# Nanobody substitutions against the arsenical resistance operon repressor

A helical glutamate stands out in this site, met in the starting model by both basic and aliphatic side chains of the binder. It belongs to the target, the arsenical resistance operon repressor from Gammaproteobacteria. The binder is a 115-residue nanobody (VHH).

Target sequence: MSLLPLQLFKNLADETRLGIVLLLKARGELCVCDLCTALAQSQPKISRHLAMLRESGLLRDRKQGKWVHYRLSPQMPAWAAQVIEQAWLSQQDDVRLMISRLTDGPGCR

Starting nanobody: QLQLVESGGGLVQAGGSMRLSCAASRNIEDYAVGWHRQAPGKQRELVAKIIYDIPYYADSVKGRFTISRDNTKNTVYLQMNSLKVEDTAVYYCAARELSREPTYWGQGTQVTVSS

Predicted complex (target, then binder):
């Protein structure tokens, strides 16, 4: 299935899903635990939104040990990646604030 | 246990329309629900899926098929327009809970498009 603009915008029209996408844009790859910490949200909620983004084709996951790591899909069309980049450029201060919540913890690391 | 029952299949002429229904035995709001089809001698393929209110389509059906859901009736629909002979297949409803691995399948309904 190919990603259409309406599907991209519907997926990004949620504060949690947008936050996940922008964090992954900034960091490349993060696990569920890091995303929960950065977004200050519960793991059940974050996992639900990650599943939605994965099923839409915007994310890929991989298992590393007992943890699942997520990244933006490398098969994402260039136009969609540019939309996300422009959104990220507009939100750099907010993204830096979210990243500042990450600490050295036992979770994904 | 989730039960899925398809209905609405049958025979239709090329260029015609048909609506398939998939009735679930309980609420499916938090499920990814989709339609797959299998033509004779071919592998089963995903045709459309809906995740909450966001539909997704295979390239071969874009613009012709519309998936929708009515959560008050626990039902998902596939409206098929501008049908082609190539759309002839058994159509299966499938549902998978987001975050869960098992997929539940219906028994299938035959769609036959004649030229």
């Amino acid at each position: 299935m190919s990603l259409l603009p309406l599907q991209l915008f519907k997926n990004l029209a949620d504060e949690t899903r947008l936050g996940i996408v922008l964090l992954l844009k900034a960091r490349g790859e993060l696990c569920v635990c890091d995303l929960c910490t950065a977004l200050a949200q519960s793991q059940p909620k974050i996992s639900r939104h990650l599943a939605m983004l994965r099923e839409s084709g915007l994310l890929r996951d991989r298992k590393q040990g007992k943890w699942v790591h997520y990244r933006l899909s490398p098969q994402m069309p260039a136009w969609a990646a540019q939309v996300i980049e422009q959104a990220w450029l507009s939100q750099q201060d907010d993204v830096r604030l979210m990243i500042s919540r990450l600490t050295d913890g036992p979770g994904c690391r | 246990q989730l039960q899925l029952v398809e209905s609405g299949g049958g025979l239709v002429q090329a260029g015609g329309s048909m609506r398939l229904s998939c009735a679930a035995s309980r609420n499916i709001e938090d499920y990814a629900v989709g339609w797959h089809r299998q033509a004779p001698g071919k592998q089963r393929e995903l045709v459309a899926k809906i995740i909450y209110d966001i539909p997704y389509y295979a390239d071969s059906v874009k613009g012709r098929f519309t998936i929708s859901r009515d959560n008050t009736k626990n039902t998902v629909y596939l409206q098929m327009n501008s049908l082609k002979v190539e759309d002839t297949a058994v159509y299966y409803c499938a549902a998978r809970e987001l975050s869960r691995e098992p997929t539940y399948w219906g028994q299938g309904t035959q769609v036959t498009v004649s030229s």

All structures and outcomes here are computed predictions, and none comes from an experiment. Numbering runs sequentially along each chain, without an antibody scheme. Each trial modifies the reference, meaning the best design so far, and is compared with it.

## CDR2 against the target helices

Trial 1 makes I54W in CDR2, where binder Ile54 rests against target Lys10 and Asn11. The predicted effect is strongly negative. The variant cannot be placed with confidence, perhaps because an indole fits poorly against this helix.

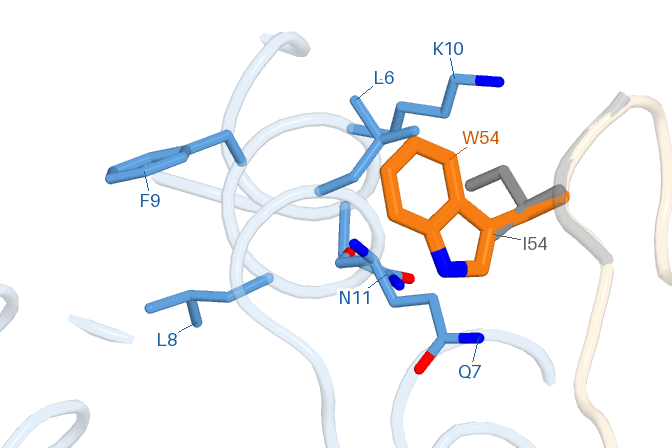
I54W laid onto the reference pose near target Gln7, Lys10 and Asn11, with the old side chain gray, the new one orange and target residues blue. Throughout, dashed lines are the polar contacts of just the one model drawn; a bond that most other predictions lack is treated as absent in the text.

Trial 2 combines Y56W+S99M. Binder Tyr56 lies against target Met1, Gln7 and Ser56 and hydrogen-bonds to Asn11, while Ser99 in CDR3 grazes target Ala51. The pair brings a large predicted loss and leaves the binding mode uncertain. Losing the tyrosine hydroxyl may matter, but this trial cannot separate the substitutions.

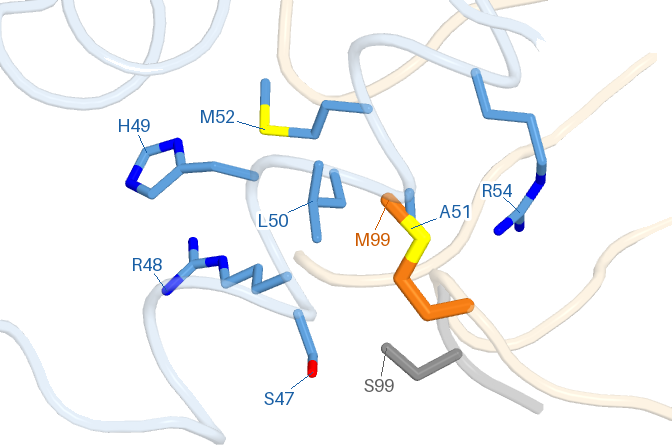
S99M laid onto the reference pose, with target Ser47, Arg48, Ala51 and Arg54.

In trial 3, D53Q replaces a CDR2 aspartate that only brushes target Lys10. The calculation disfavors it, and no reliable complex emerges. A neutral amide may give up a loose attraction to that lysine.

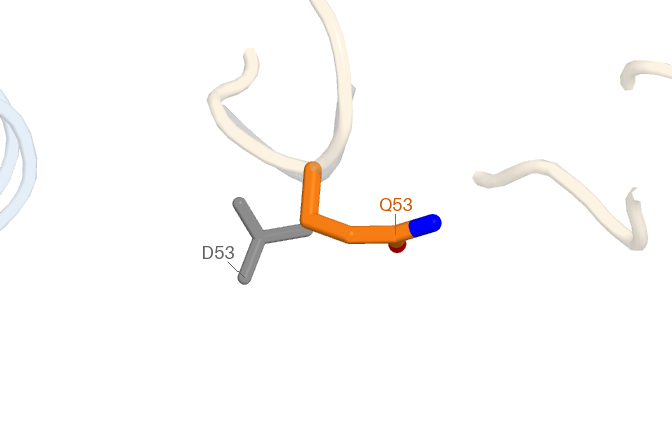
D53Q, with no target residue close enough to be drawn.

Trial 4 tests K49R. Binder Lys49, in CDR2, forms a salt bridge with target Glu55 and hydrogen-bonds to its backbone. The substitution is predicted to diminish binding sharply, so the starting design remains the reference. The new contacts are uncertain, but since the charge is preserved, the broader guanidinium group is the likely difficulty.

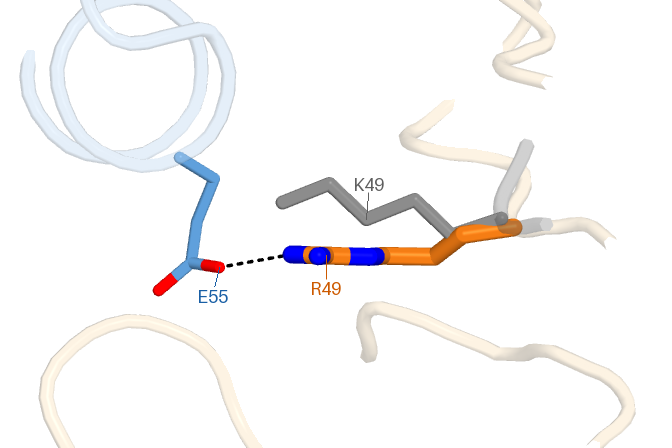
K49R beside target Glu55.

## CDR1 and the neighboring loops

Trial 5 introduces A32L+Y57I. Ala32 in CDR1 has no consistent target contact, and Tyr57 in CDR2 skims target Met1 and Gln7. The result is a predicted gain, and both substitutions enter the reference. Leu32 now packs against target Glu55, while Ile57 stays in faint contact with Met1. Elsewhere, binder Tyr56 adds a hydrogen bond to target Ser56, and binder Lys49 loses its salt bridge. Leucine plausibly fills space that alanine cannot reach, though neither substitution is tested alone.

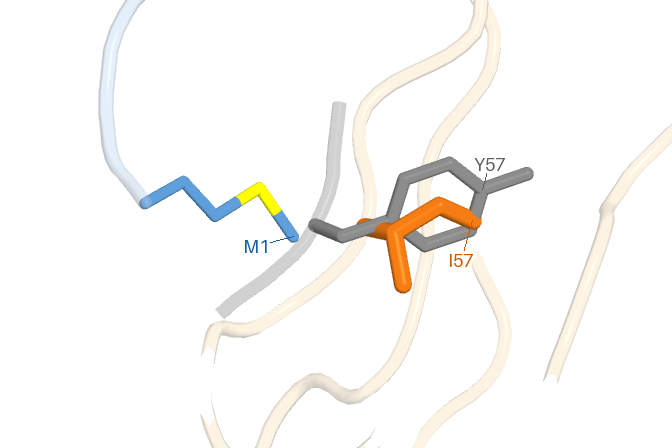
Y57I beside target Met1.

Trial 6 makes P55L in CDR2, where the backbone of Pro55 hydrogen-bonds to target Gln7. It is predicted to be very damaging. No dependable pose is available, but the proline ring may hold the loop in the shape this bond requires.

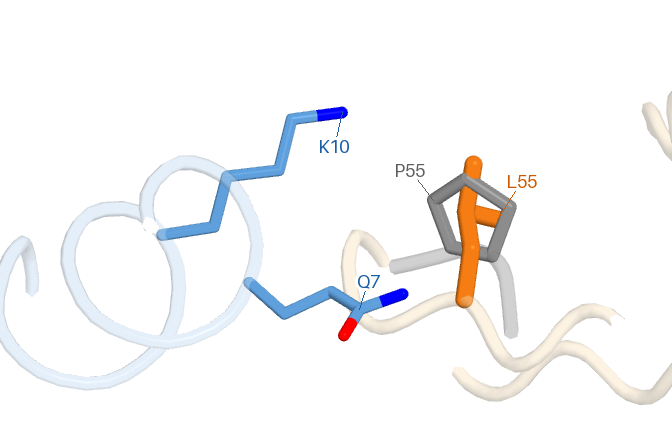
P55L laid onto the reference pose, with target Gln7 and Lys10.

Y52W+L98I follows in trial 7. Tyr52 in CDR2 leans on target Met52, and Leu98 in CDR3 lightly touches target Ala51, Met52, Arg54 and Glu55. The calculation strongly disfavors the pair and cannot settle on a complex. Either the larger ring or the beta-branched isoleucine could disturb the fit along this helix.

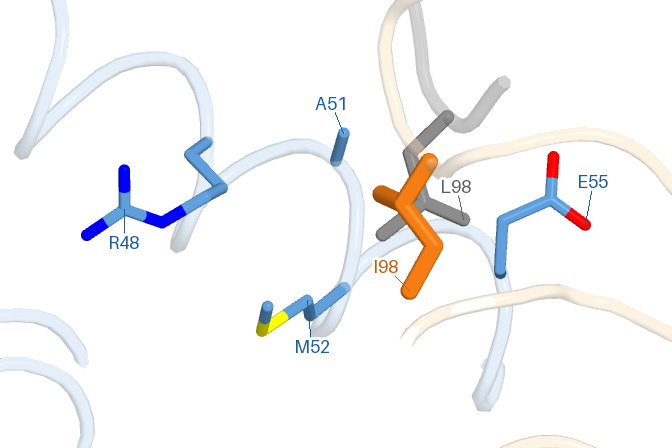
L98I with target Arg48, Ala51, Met52 and Glu55.

## CDR2 and the target's N-terminal region

Trial 8 takes Y56W alone. Binder Tyr56 packs against target Met1, Gln7 and Ser56, with hydrogen bonds to Asn11 and Ser56. A large predicted loss follows, with no trustworthy placement. The substitution is therefore harmful in the model without S99M, probably because tryptophan is wider and lacks the hydroxyl.

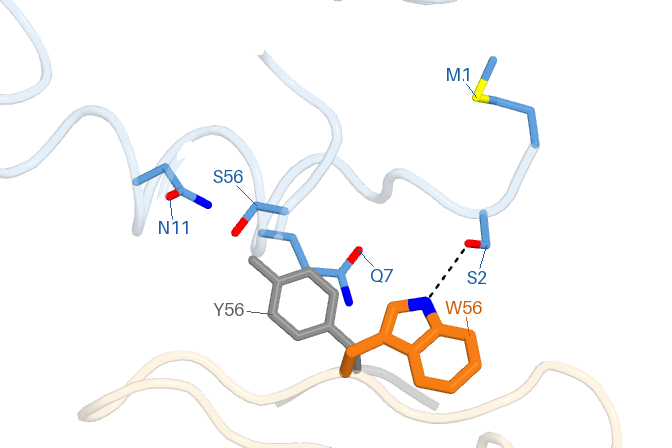
Y56W among target Met1, Ser2, Gln7, Asn11 and Ser56.

Trial 9 applies K49R to the present reference, in which binder Lys49 rests on target Met1 and hydrogen-bonds to the backbone of Glu55. The predicted effect is again strongly negative, and the pose is unresolved. This reference has no Lys49 salt bridge to lose, which suggests that lysine's slim shape and backbone contact matter in themselves.

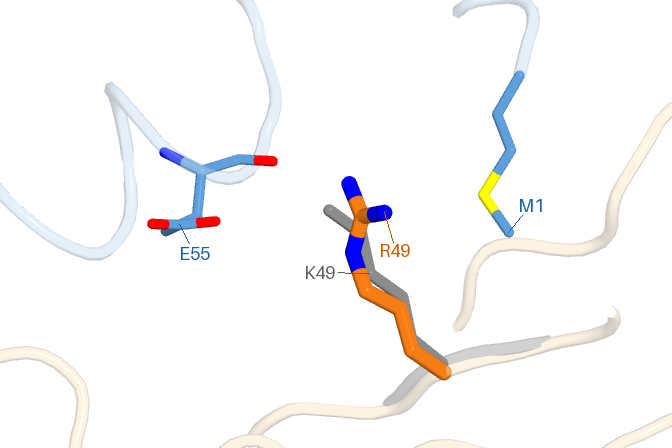
K49R laid onto the reference pose, with target Met1 and Glu55.

In trial 10, A58P alters a CDR2 alanine in marginal contact with target Met1. Predicted binding falls steeply, and the model offers no firm arrangement. So faint a contact does not explain the loss; proline may instead distort the local backbone.

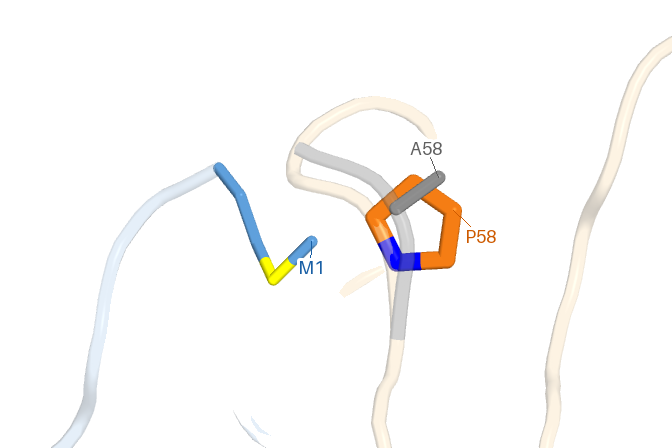
A58P near target Met1.

Trial 11 makes I54M, at a binder isoleucine now nestled against target Gln7, Lys10 and Asn11. It is heavily disfavored by the calculation, with no reliable contacts to inspect. Methionine is also hydrophobic, so the position appears to need isoleucine's compact, branched shape as well.

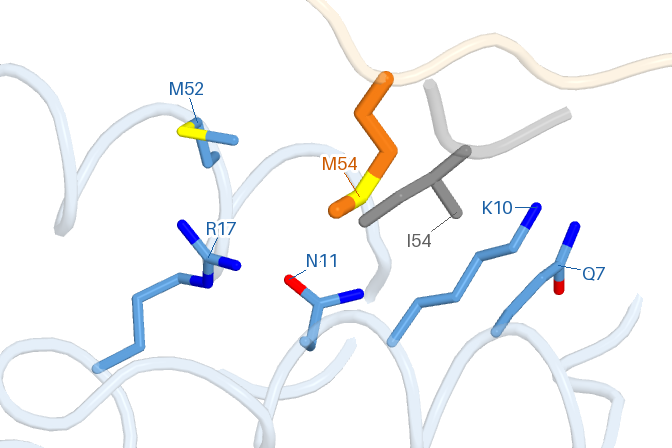
I54M with target Gln7, Lys10, Asn11, Arg17 and Met52.

Trial 12 pairs I54L+I57R. Binder Ile54 covers that same patch, while Ile57 just reaches target Met1. The combination is predicted to be severely damaging, and its pose is uncertain. Moving the branch point at 54 could spoil the packing, in keeping with I54W and I54M, but the new charge at 57 may also contribute.

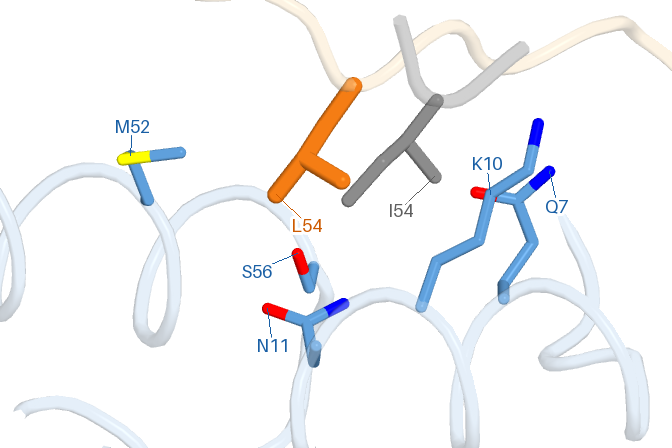
I54L with target Gln7, Lys10, Asn11, Met52 and Ser56.

## CDR3 and CDR2 around the Glu55 helix

Trial 13 reverses a charge with R100D, at a CDR3 position with no persistent target contact. The predicted effect is positive, and the variant becomes the reference. Asp100 makes no lasting contact either. However, binder Lys49 regains its salt bridge with target Glu55, framework Asp59 adds a hydrogen bond to the backbone of target Ser2, and binder Tyr56 loses its bond to target Ser56. Direct contacts do not explain the gain. Reduced repulsion from target Arg54 is possible, although the target's Asp61 is also nearby.

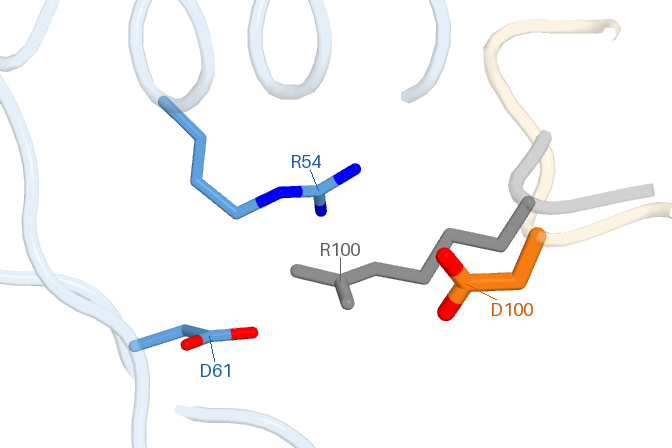
R100D with target Arg54 and Asp61.

Trial 14 tests Y56K, where the binder's tyrosine still meets target Met1, Gln7 and Ser56 and hydrogen-bonds to Asn11. The predicted loss is large, and no convincing complex forms in the model. A flexible, charged chain, like tryptophan before it, probably cannot reproduce the fit of a phenol ring.

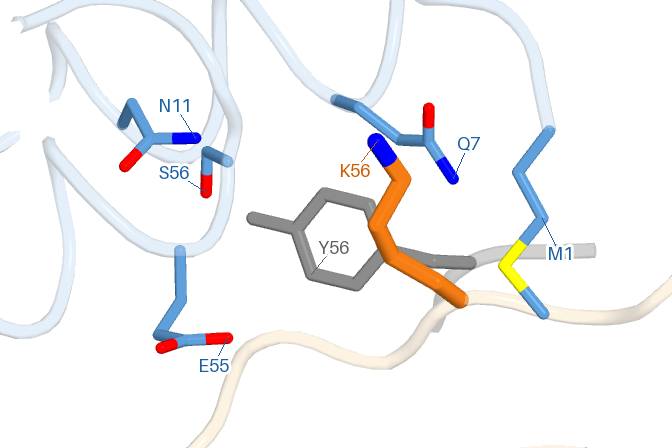
Y56K among target Met1, Gln7, Asn11, Glu55 and Ser56.

Trial 15 makes I57F+R96E. Binder Ile57 grazes target Met1 and Gln7, and Arg96 in CDR3 forms a salt bridge with target Glu55. Together the substitutions are predicted to diminish binding greatly, leaving the pose in doubt. Repulsion between Glu96 and target Glu55 is a natural explanation, though an effect of phenylalanine cannot be excluded.

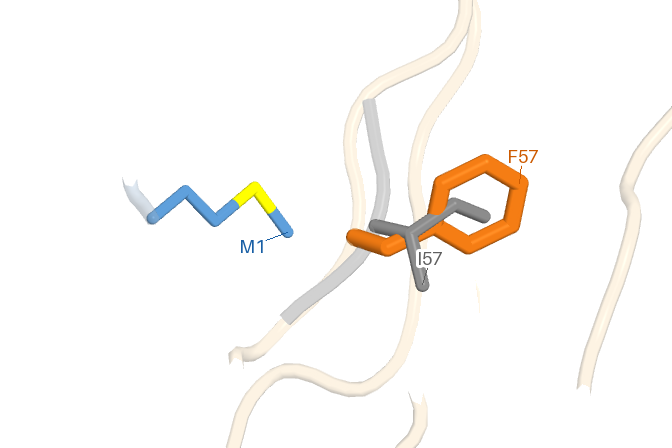
I57F laid onto the reference pose beside target Met1.

In trial 16, R96N alone exchanges that salt-bridging arginine for a short, neutral amide. The calculation strongly disfavors it. Asn96 has no steady contact with the target, binder Lys49 also loses its salt bridge to Glu55, and binder Asp59 loses its bond to the backbone of target Ser2. Binder Leu98 now packs against Glu55, and Tyr56 hydrogen-bonds to target Ser56, but these contacts apparently cannot compensate. Both variants at 96 are consistent with a need for a long, positive side chain.

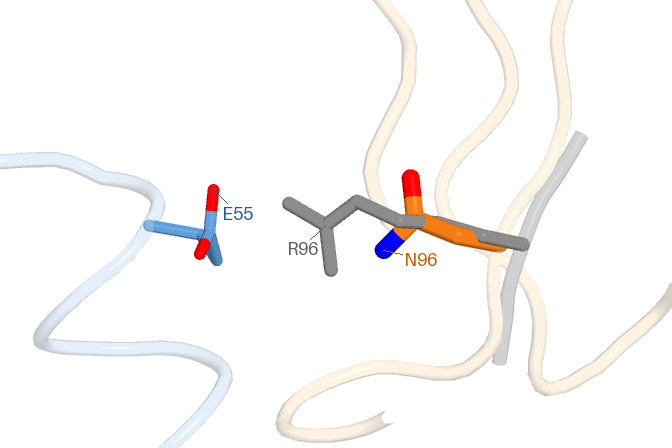
R96N beside target Glu55.

Trial 17 introduces I51Y in CDR2, where Ile51 sits against target Glu55. The outcome is a major predicted loss. The variant has no well-defined placement, possibly because the ring crowds the side chains gathered around the glutamate.

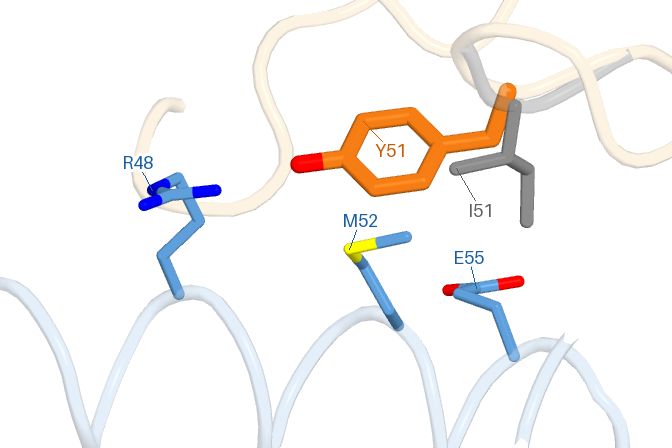
I51Y laid onto the reference pose, with target Arg48, Met52 and Glu55.

Trial 18 makes S99T at a CDR3 serine that has no stable target contact in this reference. It is predicted to boost binding and is kept. Thr99 lightly touches target Ser47, Arg48 and Ala51. Its added methyl group may supply some packing or steady the loop, though such faint contacts leave the reason open. The earlier loss with Y56W+S99M gives no support for a much longer side chain here.

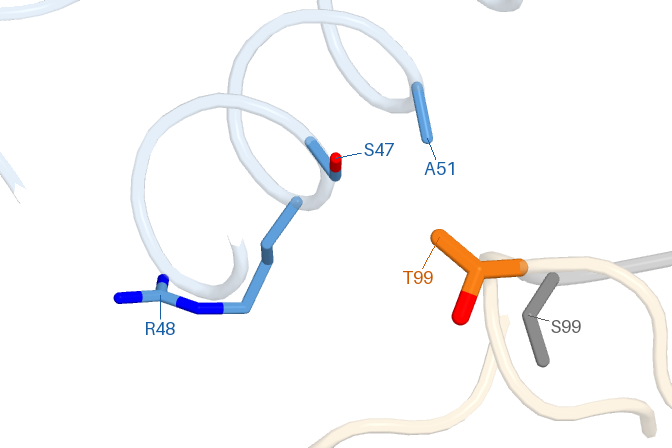
S99T with target Ser47, Arg48 and Ala51.

## The whole interface

The best design overall carries A32L+Y57I+S99T+R100D and shows a large predicted gain over the start, with a confidently modelled interface.

Final nanobody: QLQLVESGGGLVQAGGSMRLSCAASRNIEDYLVGWHRQAPGKQRELVAKIIYDIPYIADSVKGRFTISRDNTKNTVYLQMNSLKVEDTAVYYCAARELTDEPTYWGQGTQVTVSS

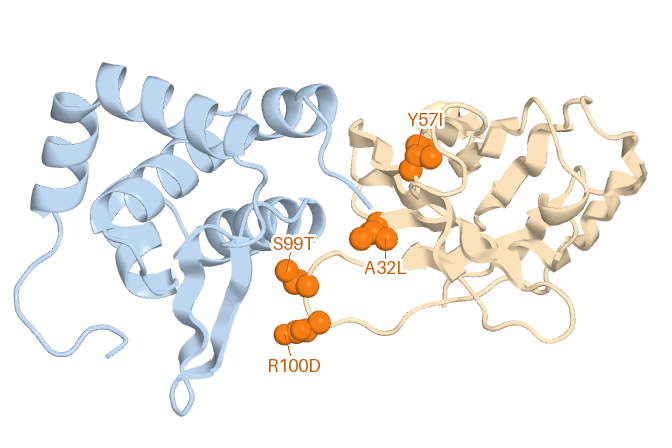
The final complex, with the target pale blue, the binder pale orange and the side chains that differ from the start as orange spheres.

The predictions favor a binder that surrounds target Glu55 with positive charge and aliphatic packing. Binder Lys49 and Arg96 supply the salt bridges, while Ile51 and Leu32 lie against the glutamate. Next to them, binder Ile51 and Tyr52 cover target Met52.

Along the target's N-terminal region, the preference appears to be for precise shape: isoleucine at binder position 54 against Gln7, Lys10 and Asn11, proline at 55 with its backbone bond to Gln7, and tyrosine at 56 for packing and a hydrogen bond to Asn11. Aspartate is favored over glutamine at 53, where the backbone bonds to target Lys10. Framework Leu46, Asp59 and Lys62 meet target Met1, Ser2 and Leu4 respectively, but alternatives there are untested.

The predicted gains come from positions that initially make little or no contact. The calculations favor making changes there while avoiding larger aromatics at binder positions 51, 54 and 56, methionine at 54, leucine at 55, lysine at 56, proline at 58, arginine at 49, and loss of the positive charge at 96.